# A nanobody interface on ribonuclease VapC

The target is VapC, a bacterial ribonuclease. The binder, a nanobody, sits against a largely helical site that mixes hydrophobic, polar and charged side chains. All structures and binding effects here are computed predictions, not measurements.

Target sequence: MGLLLDSDVIIDHLNNKSDYLSSIVSISKEDLFISIINWSEIMYGIRKSKSPIKATKQFTSFIIDLDIKIFELDLKVADKFIDIKIDLEKKGTRLEDFDLIIASTAIVNNLTLITKNVKHFSRIPDIQIYPKITS

Starting nanobody: QVQLQESGGGLVQPGGSLRLSCTASESTVIDSTAGWYRQISGKERELVARIRSRLKSIDYSDSVKGRFTITRDNTKNTVYLQMNSLKRGDTAVYYCNAKVFIDYETTDIWGQGTQVTVSS

Modelled complex:
């Protein structure tokens, strides 16, 4: 169905720290998405940076080049977030609310999450996480 | 208002060459995804060549690969299409395209088109 890009993967790409995203995009023909949380995290860092106008252009050019769509937070995602949060509390596991909203966006929209924090997100039930490609 | 202006079209014999130019009215319009499309009479508009800056990639349609070359000069806000070894099947209206991010979505900006006619 599609891939949801976590903020860390995008930030590393924009800072020229990794070819990971480029390698995935070259192999996969899936549609690409970010959540409103990912937008917010990236733009927060951009607006605090030394060159916010230049960094904004780099980010929006990245969105353009990959035809990335942005998922907003709706009631279906919010309901899923609540269910996951309660379930993890019962299990004694705590994750940040922003991460739970990102995961809920992926689950509700049947997306596979691309993140560098595989172990972190793997604790969330029903999430699909893109594996690192070895061959 | 952001505008794209094409030039360089015309009549040429088979085997000939043309260079199309597309100049943007503002400096940030063609520095992301920009390229050339064409509409052959009676057909849908189709991709010819495209530059994607963040992916550092250039795409060509199979029908023009090896014959056409897209380049960009950001200091002149211009995208070029060098068209060599032209064939009758290349006759079309050629449109410049650039993608911009407006109102939280990617939007296409199109030129008015320039006619290329390959005929003996």
């Amino acid at each position: 169905m599609g891939l949801l890009l976590d903020s860390d993967v995008i930030i590393d790409h924009l800072n020229n720290k990794s070819d990971y995203l480029s390698s995935i995009v070259s192999i996969s023909k899936e549609d690409l998405f970010i959540s409103i949380i990912n937008w917010s995290e990236i733009m927060y860092g951009i607006r605090k940076s030394k060159s916010p106008i230049k960094a904004t252009k780099q980010f929006t050019s990245f969105i353009i080049d990959l035809d990335i769509k942005i998922f907003e937070l709706d009631l279906k995602v919010a309901d899923k977030f609540i269910d996951i949060k309660i379930d993890l509390e019962k299990k004694g596991t705590r994750l940040e609310d922003f991460d739970l909203i990102i995961a809920s966006t992926a689950i509700v929209n049947n997306l596979t999450l691309i993140t560098k924090n595989v172990k972190h997100f793997s604790r969330i039930p029903d999430i699909q996480i893109y594996p690192k490609i070895t061959s | 208002q952001v505008q794209l202006q094409e030039s360089g079209g015309g009549l040429v014999q088979p085997g000939g060459s043309l260079r199309l130019s597309c100049t943007a009215s503002e400096s940030t319009v063609i520095d992301s995804t920009a390229g050339w499309y064409r509409q052959i009479s009676g057909k849908e508009r189709e991709l010819v060549a495209r530059i994607r800056s963040r992916l550092k990639s250039i795409d060509y349609s199979d029908s023009v690969k090896g014959r056409f070359t897209i380049t960009r000069d950001n200091t002149k806000n211009t995208v070029y299409l060098q068209m060599n070894s032209l064939k009758r099947g290349d006759t079309a209206v050629y449109y410049c395209n650039a993608k911009v991010f407006i109102d939280y979505e990617t939007t296409d900006i199109w030129g008015q088109g320039t006619q290329v006619t390959v005929s003996s």

Numbering runs sequentially along each chain, without an antibody scheme. Each trial is compared with the reference, the best design up to that point.

## The loops around target Ile64 and Asp65

Trial 1 is S32H/S53R. In CDR1, binder Ser32 touches target Ile64 and hydrogen-bonds to Ser61; in CDR2, Ser53 makes a backbone hydrogen bond with target Asp65. The variant's predicted grip loosens greatly. It cannot be placed reliably, and although crowding is plausible, either replacement could be responsible.

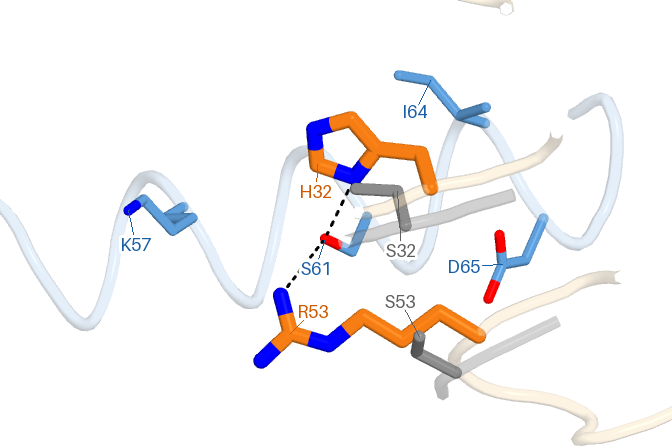
S32H/S53R near target Ser61, Ile64 and Asp65, with old side chains gray, new ones orange and target residues blue. Dashes in these pictures mark polar contacts in a single prediction; the text follows the consensus of the predictions, so the two can differ.

Trial 2, F101L, replaces a CDR3 ring lying against target Trp39, Thr60, Ile63 and Ile64. Incorporating it is expected to reduce affinity sharply. No dependable pose emerges; in this setting, leucine may cover too little of the hydrophobic patch.

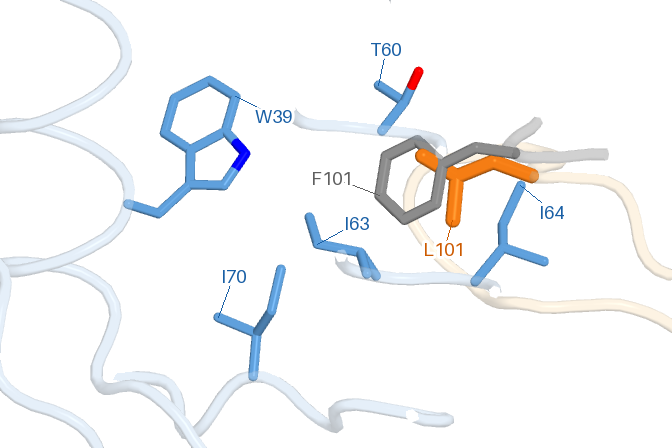
F101L beside target Trp39, Thr60, Ile63 and Ile64.

Trial 3 is T33I/K99R. Binder Thr33 hydrogen-bonds to target Asp65, and binder Lys99 rests on target Ile64. The prediction marks this as probably a worse binder. Its placement is uncertain. Isoleucine has no hydroxyl to offer the carboxylate, which may matter, but the replacements are not separated.

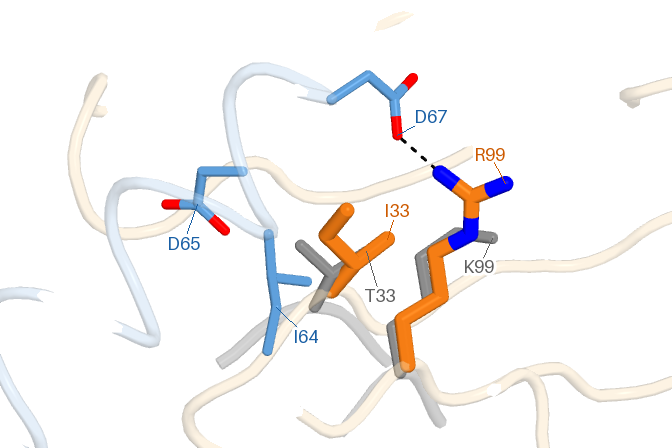
T33I/K99R near target Ile64, Asp65 and Asp67.

Trial 4 is L55F/F101I. Binder Leu55 touches target Asp65 and Leu66, with a backbone hydrogen bond to the former, while binder Phe101 covers the hydrophobic patch. Grafting both onto the reference greatly loosens its modelled grip. Without a trustworthy pose, added bulk at 55 cannot be distinguished from the lost ring at 101.

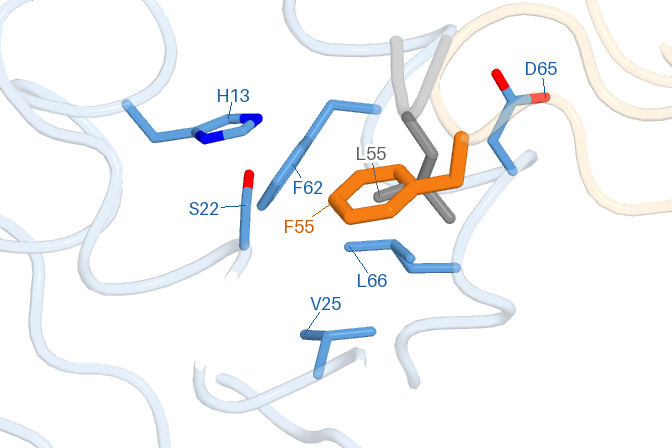
L55F with target Phe62, Asp65 and Leu66.

Trial 5, L55I/Y104M, changes the same leucine and CDR3 Tyr104, which leans on target Trp39. Binding is predicted to stay about the same, so neither replacement is kept. Binder Ile55 preserves leucine's contacts, and Met104 reaches target Ile36, Trp39 and Ile70. Binder Thr33 adds a backbone hydrogen bond with target Asp65, and binder Phe101 reaches target Ile70. The extra contacts bring no evident benefit.

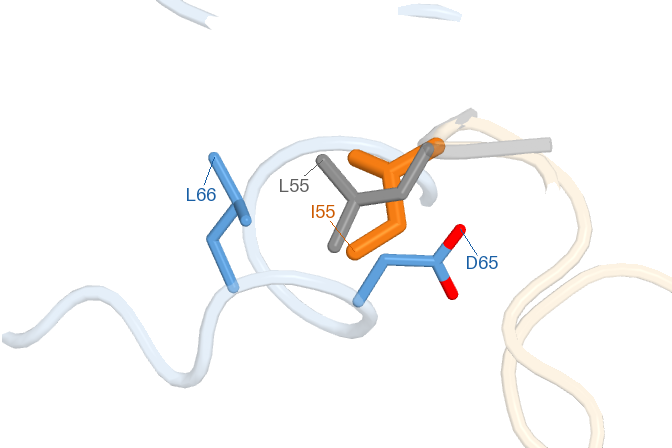
L55I against target Asp65 and Leu66.

## CDR1 and CDR2 along the helix bearing target Ser61

Trial 6, S32Y, replaces the small binder serine beside target Ser61 and Ile64. The variant's computed grip loosens. Its contacts are unresolved, but tyrosine's long, rigid side chain may fit poorly so close to the helix.

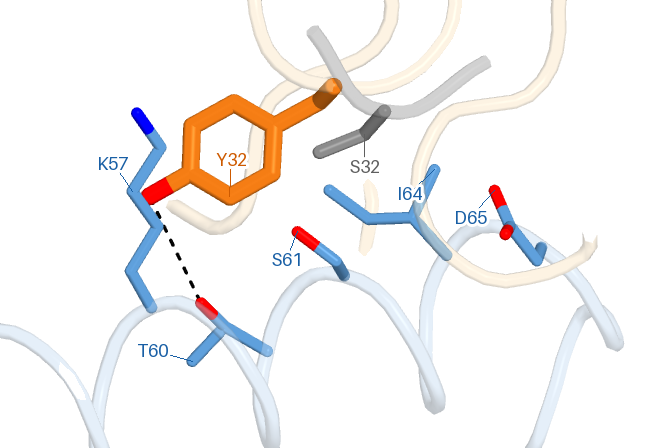
S32Y near target Lys57, Thr60, Ser61 and Ile64.

Trial 7 is R52F, at a CDR2 arginine that only grazes target Asp65. Incorporating it is predicted to boost affinity, and the variant becomes the reference. Binder Phe52 lies against Asp65. Binder Ser53 gains a hydrogen bond to target Ser61, while binder Ser32 loses hold of Ser61 and Ile64. A flat ring may offer a steadier surface than a flexible arginine that forms no salt bridge.

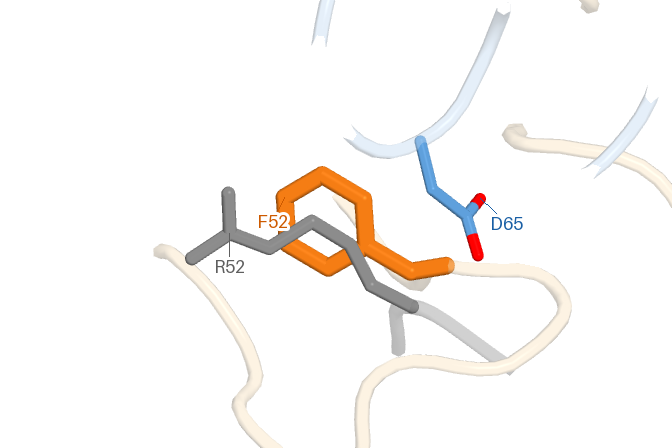
R52F beside target Asp65.

Trial 8 is R54S. In this reference, binder Arg54 touches target Gln58 and shares a backbone hydrogen bond with Asp65. The variant is computed to be probably a worse binder. Ser54 keeps the bond and settles against target Ser61 and Asp65. Losing the reach to Gln58 may be a cost that nothing here offsets.

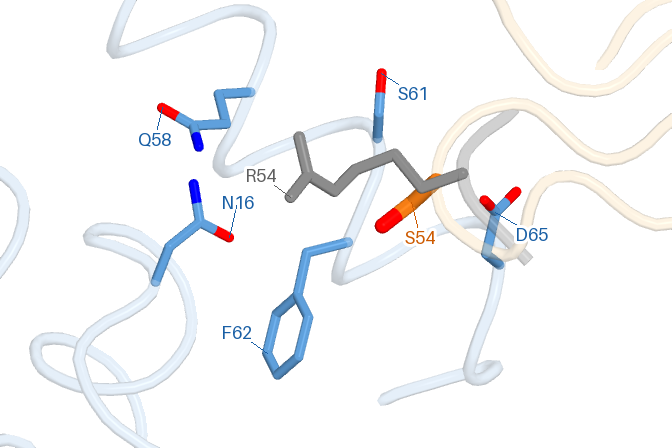
R54S among target Gln58, Ser61, Phe62 and Asp65.

Trial 9 is S53I/F101L. Binder Ser53 now hydrogen-bonds to target Ser61 besides its backbone bond with Asp65, and binder Phe101 still covers the hydrophobic patch. Adding the pair to the reference loosens its predicted grip severely. No reliable arrangement results; the missing hydroxyl, the added bulk at 53 and the lost ring could each contribute.

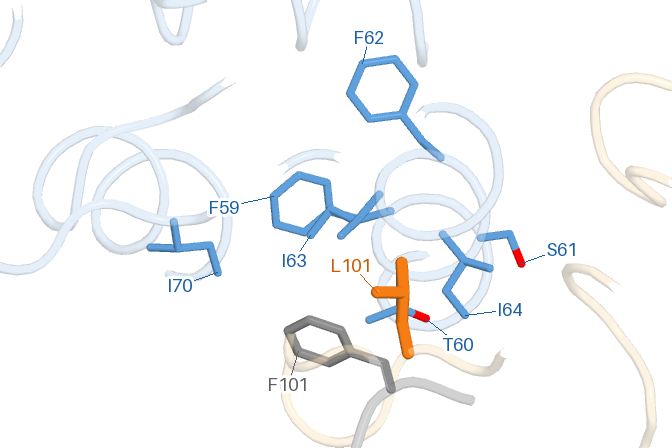
F101L, with the variant overlaid on the earlier design's pose, near target Thr60, Ile63 and Ile64.

Trial 10 applies S53R alone to that serine, the partner of target Ser61 and Asp65. Binding is predicted to weaken greatly, and the pose is again uncertain. This replacement could therefore suffice to explain trial 1. Every larger residue tried at 53 accompanies a large loss, suggesting little room there.

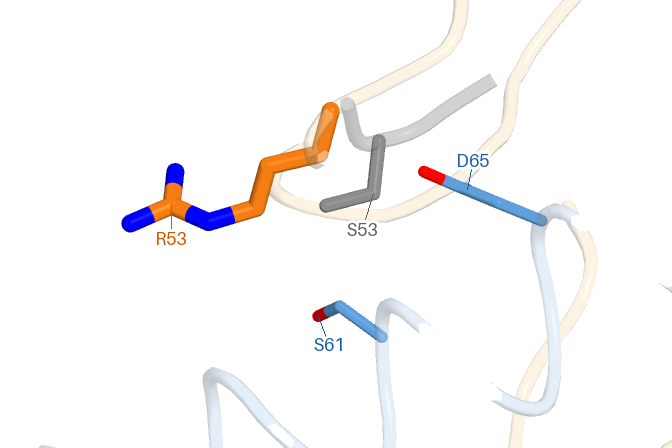
S53R beside target Ser61 and Asp65.

Trial 11 is S32H/R54S. Binder Ser32 currently hydrogen-bonds to target Lys57, and binder Arg54 meets target Gln58 and Asp65. The variant's modelled grip tightens, and both replacements enter the reference.

Binder His32 lies across target Thr60, Ser61 and Ile64, hydrogen-bonding to Ser61. Binder Ser54 keeps the backbone bond and nestles against target Ser61, Phe62 and Asp65. Elsewhere, binder Thr28 and Ser53 lose their hydrogen bonds to target Lys57 and Ser61, respectively, and binder Phe101 leaves target Trp39. Since R54S alone is unfavorable, histidine appears to make the difference, perhaps by combining ring packing with a polar bond. Whether it needs Ser54 alongside is untested.

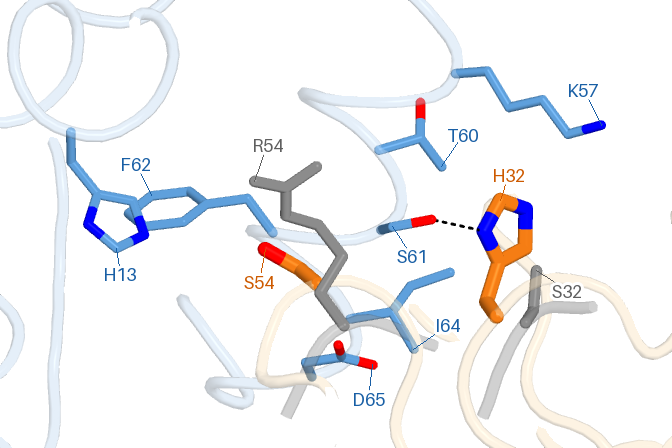
S32H/R54S along target Thr60, Ser61, Phe62, Ile64 and Asp65.

## The patch at target Trp39 and the neighboring helix

Trial 12, Y104L, replaces the binder tyrosine resting on target Trp39. Incorporating it is expected to raise affinity, and it is carried forward. Leu104 touches target Trp39 and Ile70, and binder Phe101 also reaches Ile70. A compact, branched hydrocarbon may suit this nonpolar surface. Methionine also reaches Ile70 in trial 5 without a net gain, so that contact alone is an incomplete explanation.

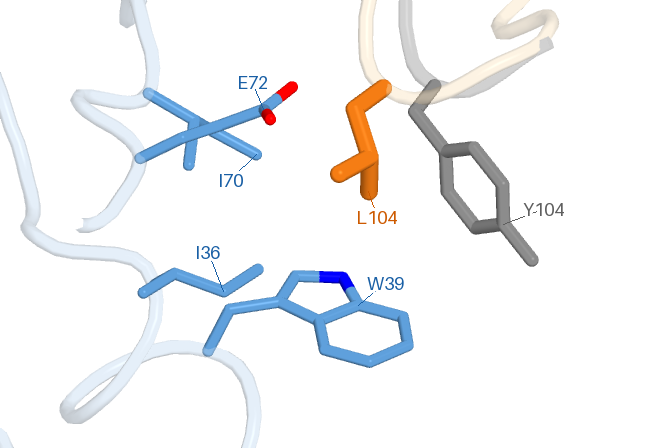
Y104L near target Ile36, Trp39 and Ile70.

Trial 13 is T28S/H32L. Binder Thr28 has no persistent target contact, whereas His32 engages target Thr60, Ser61 and Ile64. The prediction points to a much worse binder. Binder Ser28 remains unengaged, Leu32 retains only target Ile64, and binder Ser54 stops packing against target Asp65. Losing histidine's hydrogen bond and broad contact is the likelier cause, though it is not isolated.

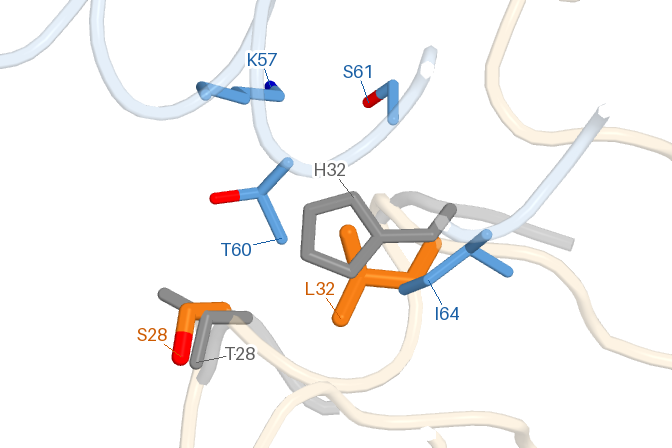
T28S/H32L near target Lys57, Thr60, Ser61 and Ile64.

Trial 14, T33Y/F52L, changes binder residues that meet target Asp65, Thr33 through a hydrogen bond and Phe52 through packing. Grafted onto the reference, the pair loosens its computed grip. Tyr33 trades the bond for contact with target Ile64, binder Leu52 still touches Asp65, and binder His32 gains target Lys57. As in trial 3, the carboxylate may miss threonine's hydroxyl, but a second replacement clouds the reading.

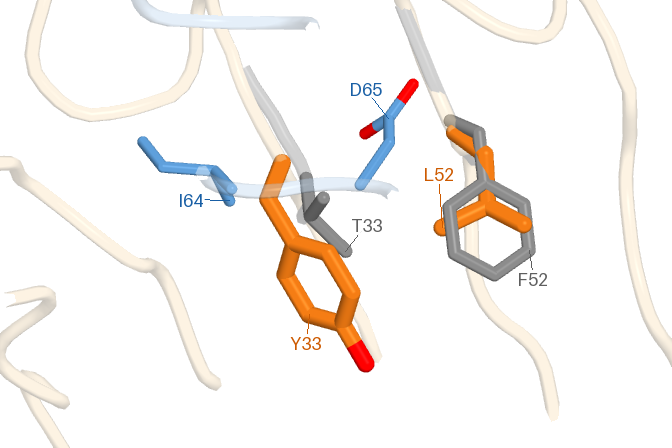
T33Y/F52L beside target Ile64 and Asp65.

Trial 15 is S54N/F101W. Binder Ser54 touches target Ser61, Phe62 and Asp65; binder Phe101 touches target Thr60, Ile63, Ile64 and Ile70. Binding is predicted to weaken sharply. Asn54 gains a hydrogen bond to target His13 and loses its packing against Asp65, though the backbone bond survives. Neither Trp101 nor Leu104 of the binder reaches target Ile70. Either larger side chain may disturb the seating of the loops.

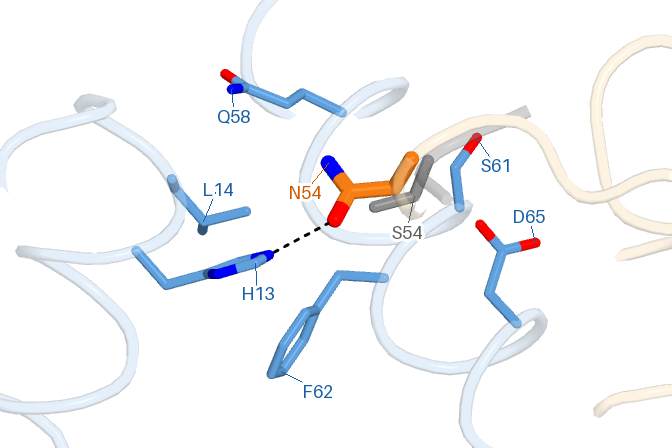
S54N among target His13, Ser61, Phe62 and Asp65.

Trial 16 is F101L/E105R. Binder Phe101 spans target Thr60, Ile63, Ile64 and Ile70, while binder Glu105 has no lasting contact. The variant's predicted grip tightens, making it the reference. Leu101 keeps only Thr60 and Ile63, and Arg105 finds no steady partner, so the contacts do not explain the gain. The charge reversal might suit the target's acidic residues at a distance, or the replacements adopted since trial 2 might accommodate leucine.

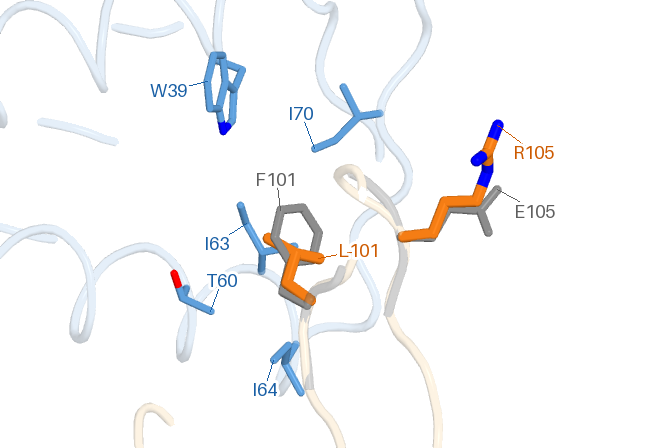
F101L/E105R with target Trp39, Thr60, Ile63, Ile64 and Ile70.

## The whole interface

The best design carries S32H/R52F/R54S/F101L/Y104L/E105R. It is predicted to bind far better than the starting nanobody, with a confidently modelled interface.

Final nanobody: QVQLQESGGGLVQPGGSLRLSCTASESTVIDHTAGWYRQISGKERELVARIFSSLKSIDYSDSVKGRFTITRDNTKNTVYLQMNSLKRGDTAVYYCNAKVLIDLRTTDIWGQGTQVTVSS

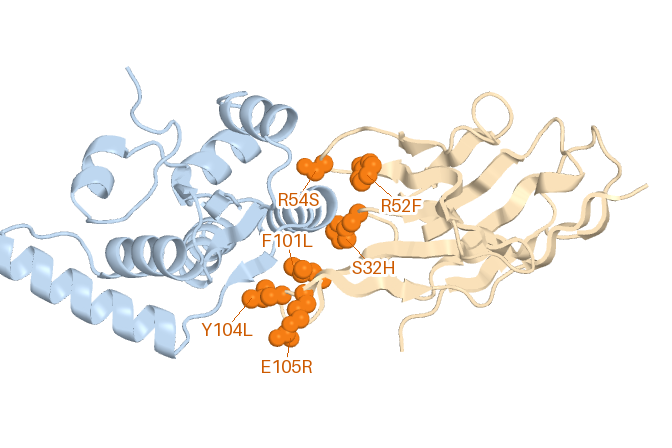
The final complex, with the target pale blue, the binder pale orange and side chains that differ from the start as orange spheres.

The predictions favor a binder that surrounds target Asp65 with a hydrogen bond from Thr33, a ring at 52 and backbone hydrogen bonds involving positions 53 to 55. Near target Ser61, they favor binder histidine at 32 together with small serines at 53 and 54. Binder Asp31 forms a salt bridge with target Lys57, and binder Lys99 and Thr106 cover target Ile64, though none of these is tested alone.

On the hydrophobic side, the predictions favor binder leucine at 104 against target Trp39 and Ile70, and a nonpolar residue at 101 over target Thr60 and Ile63. Phenylalanine serves there, while leucine is favored only in the final combination with Arg105. They argue against bulk at binder position 53, tyrosine at 32, and R54S without His32. Less firmly, because the evidence comes from paired replacements, they also discourage leucine at 32, giving up Thr33, and isoleucine or tryptophan at 101.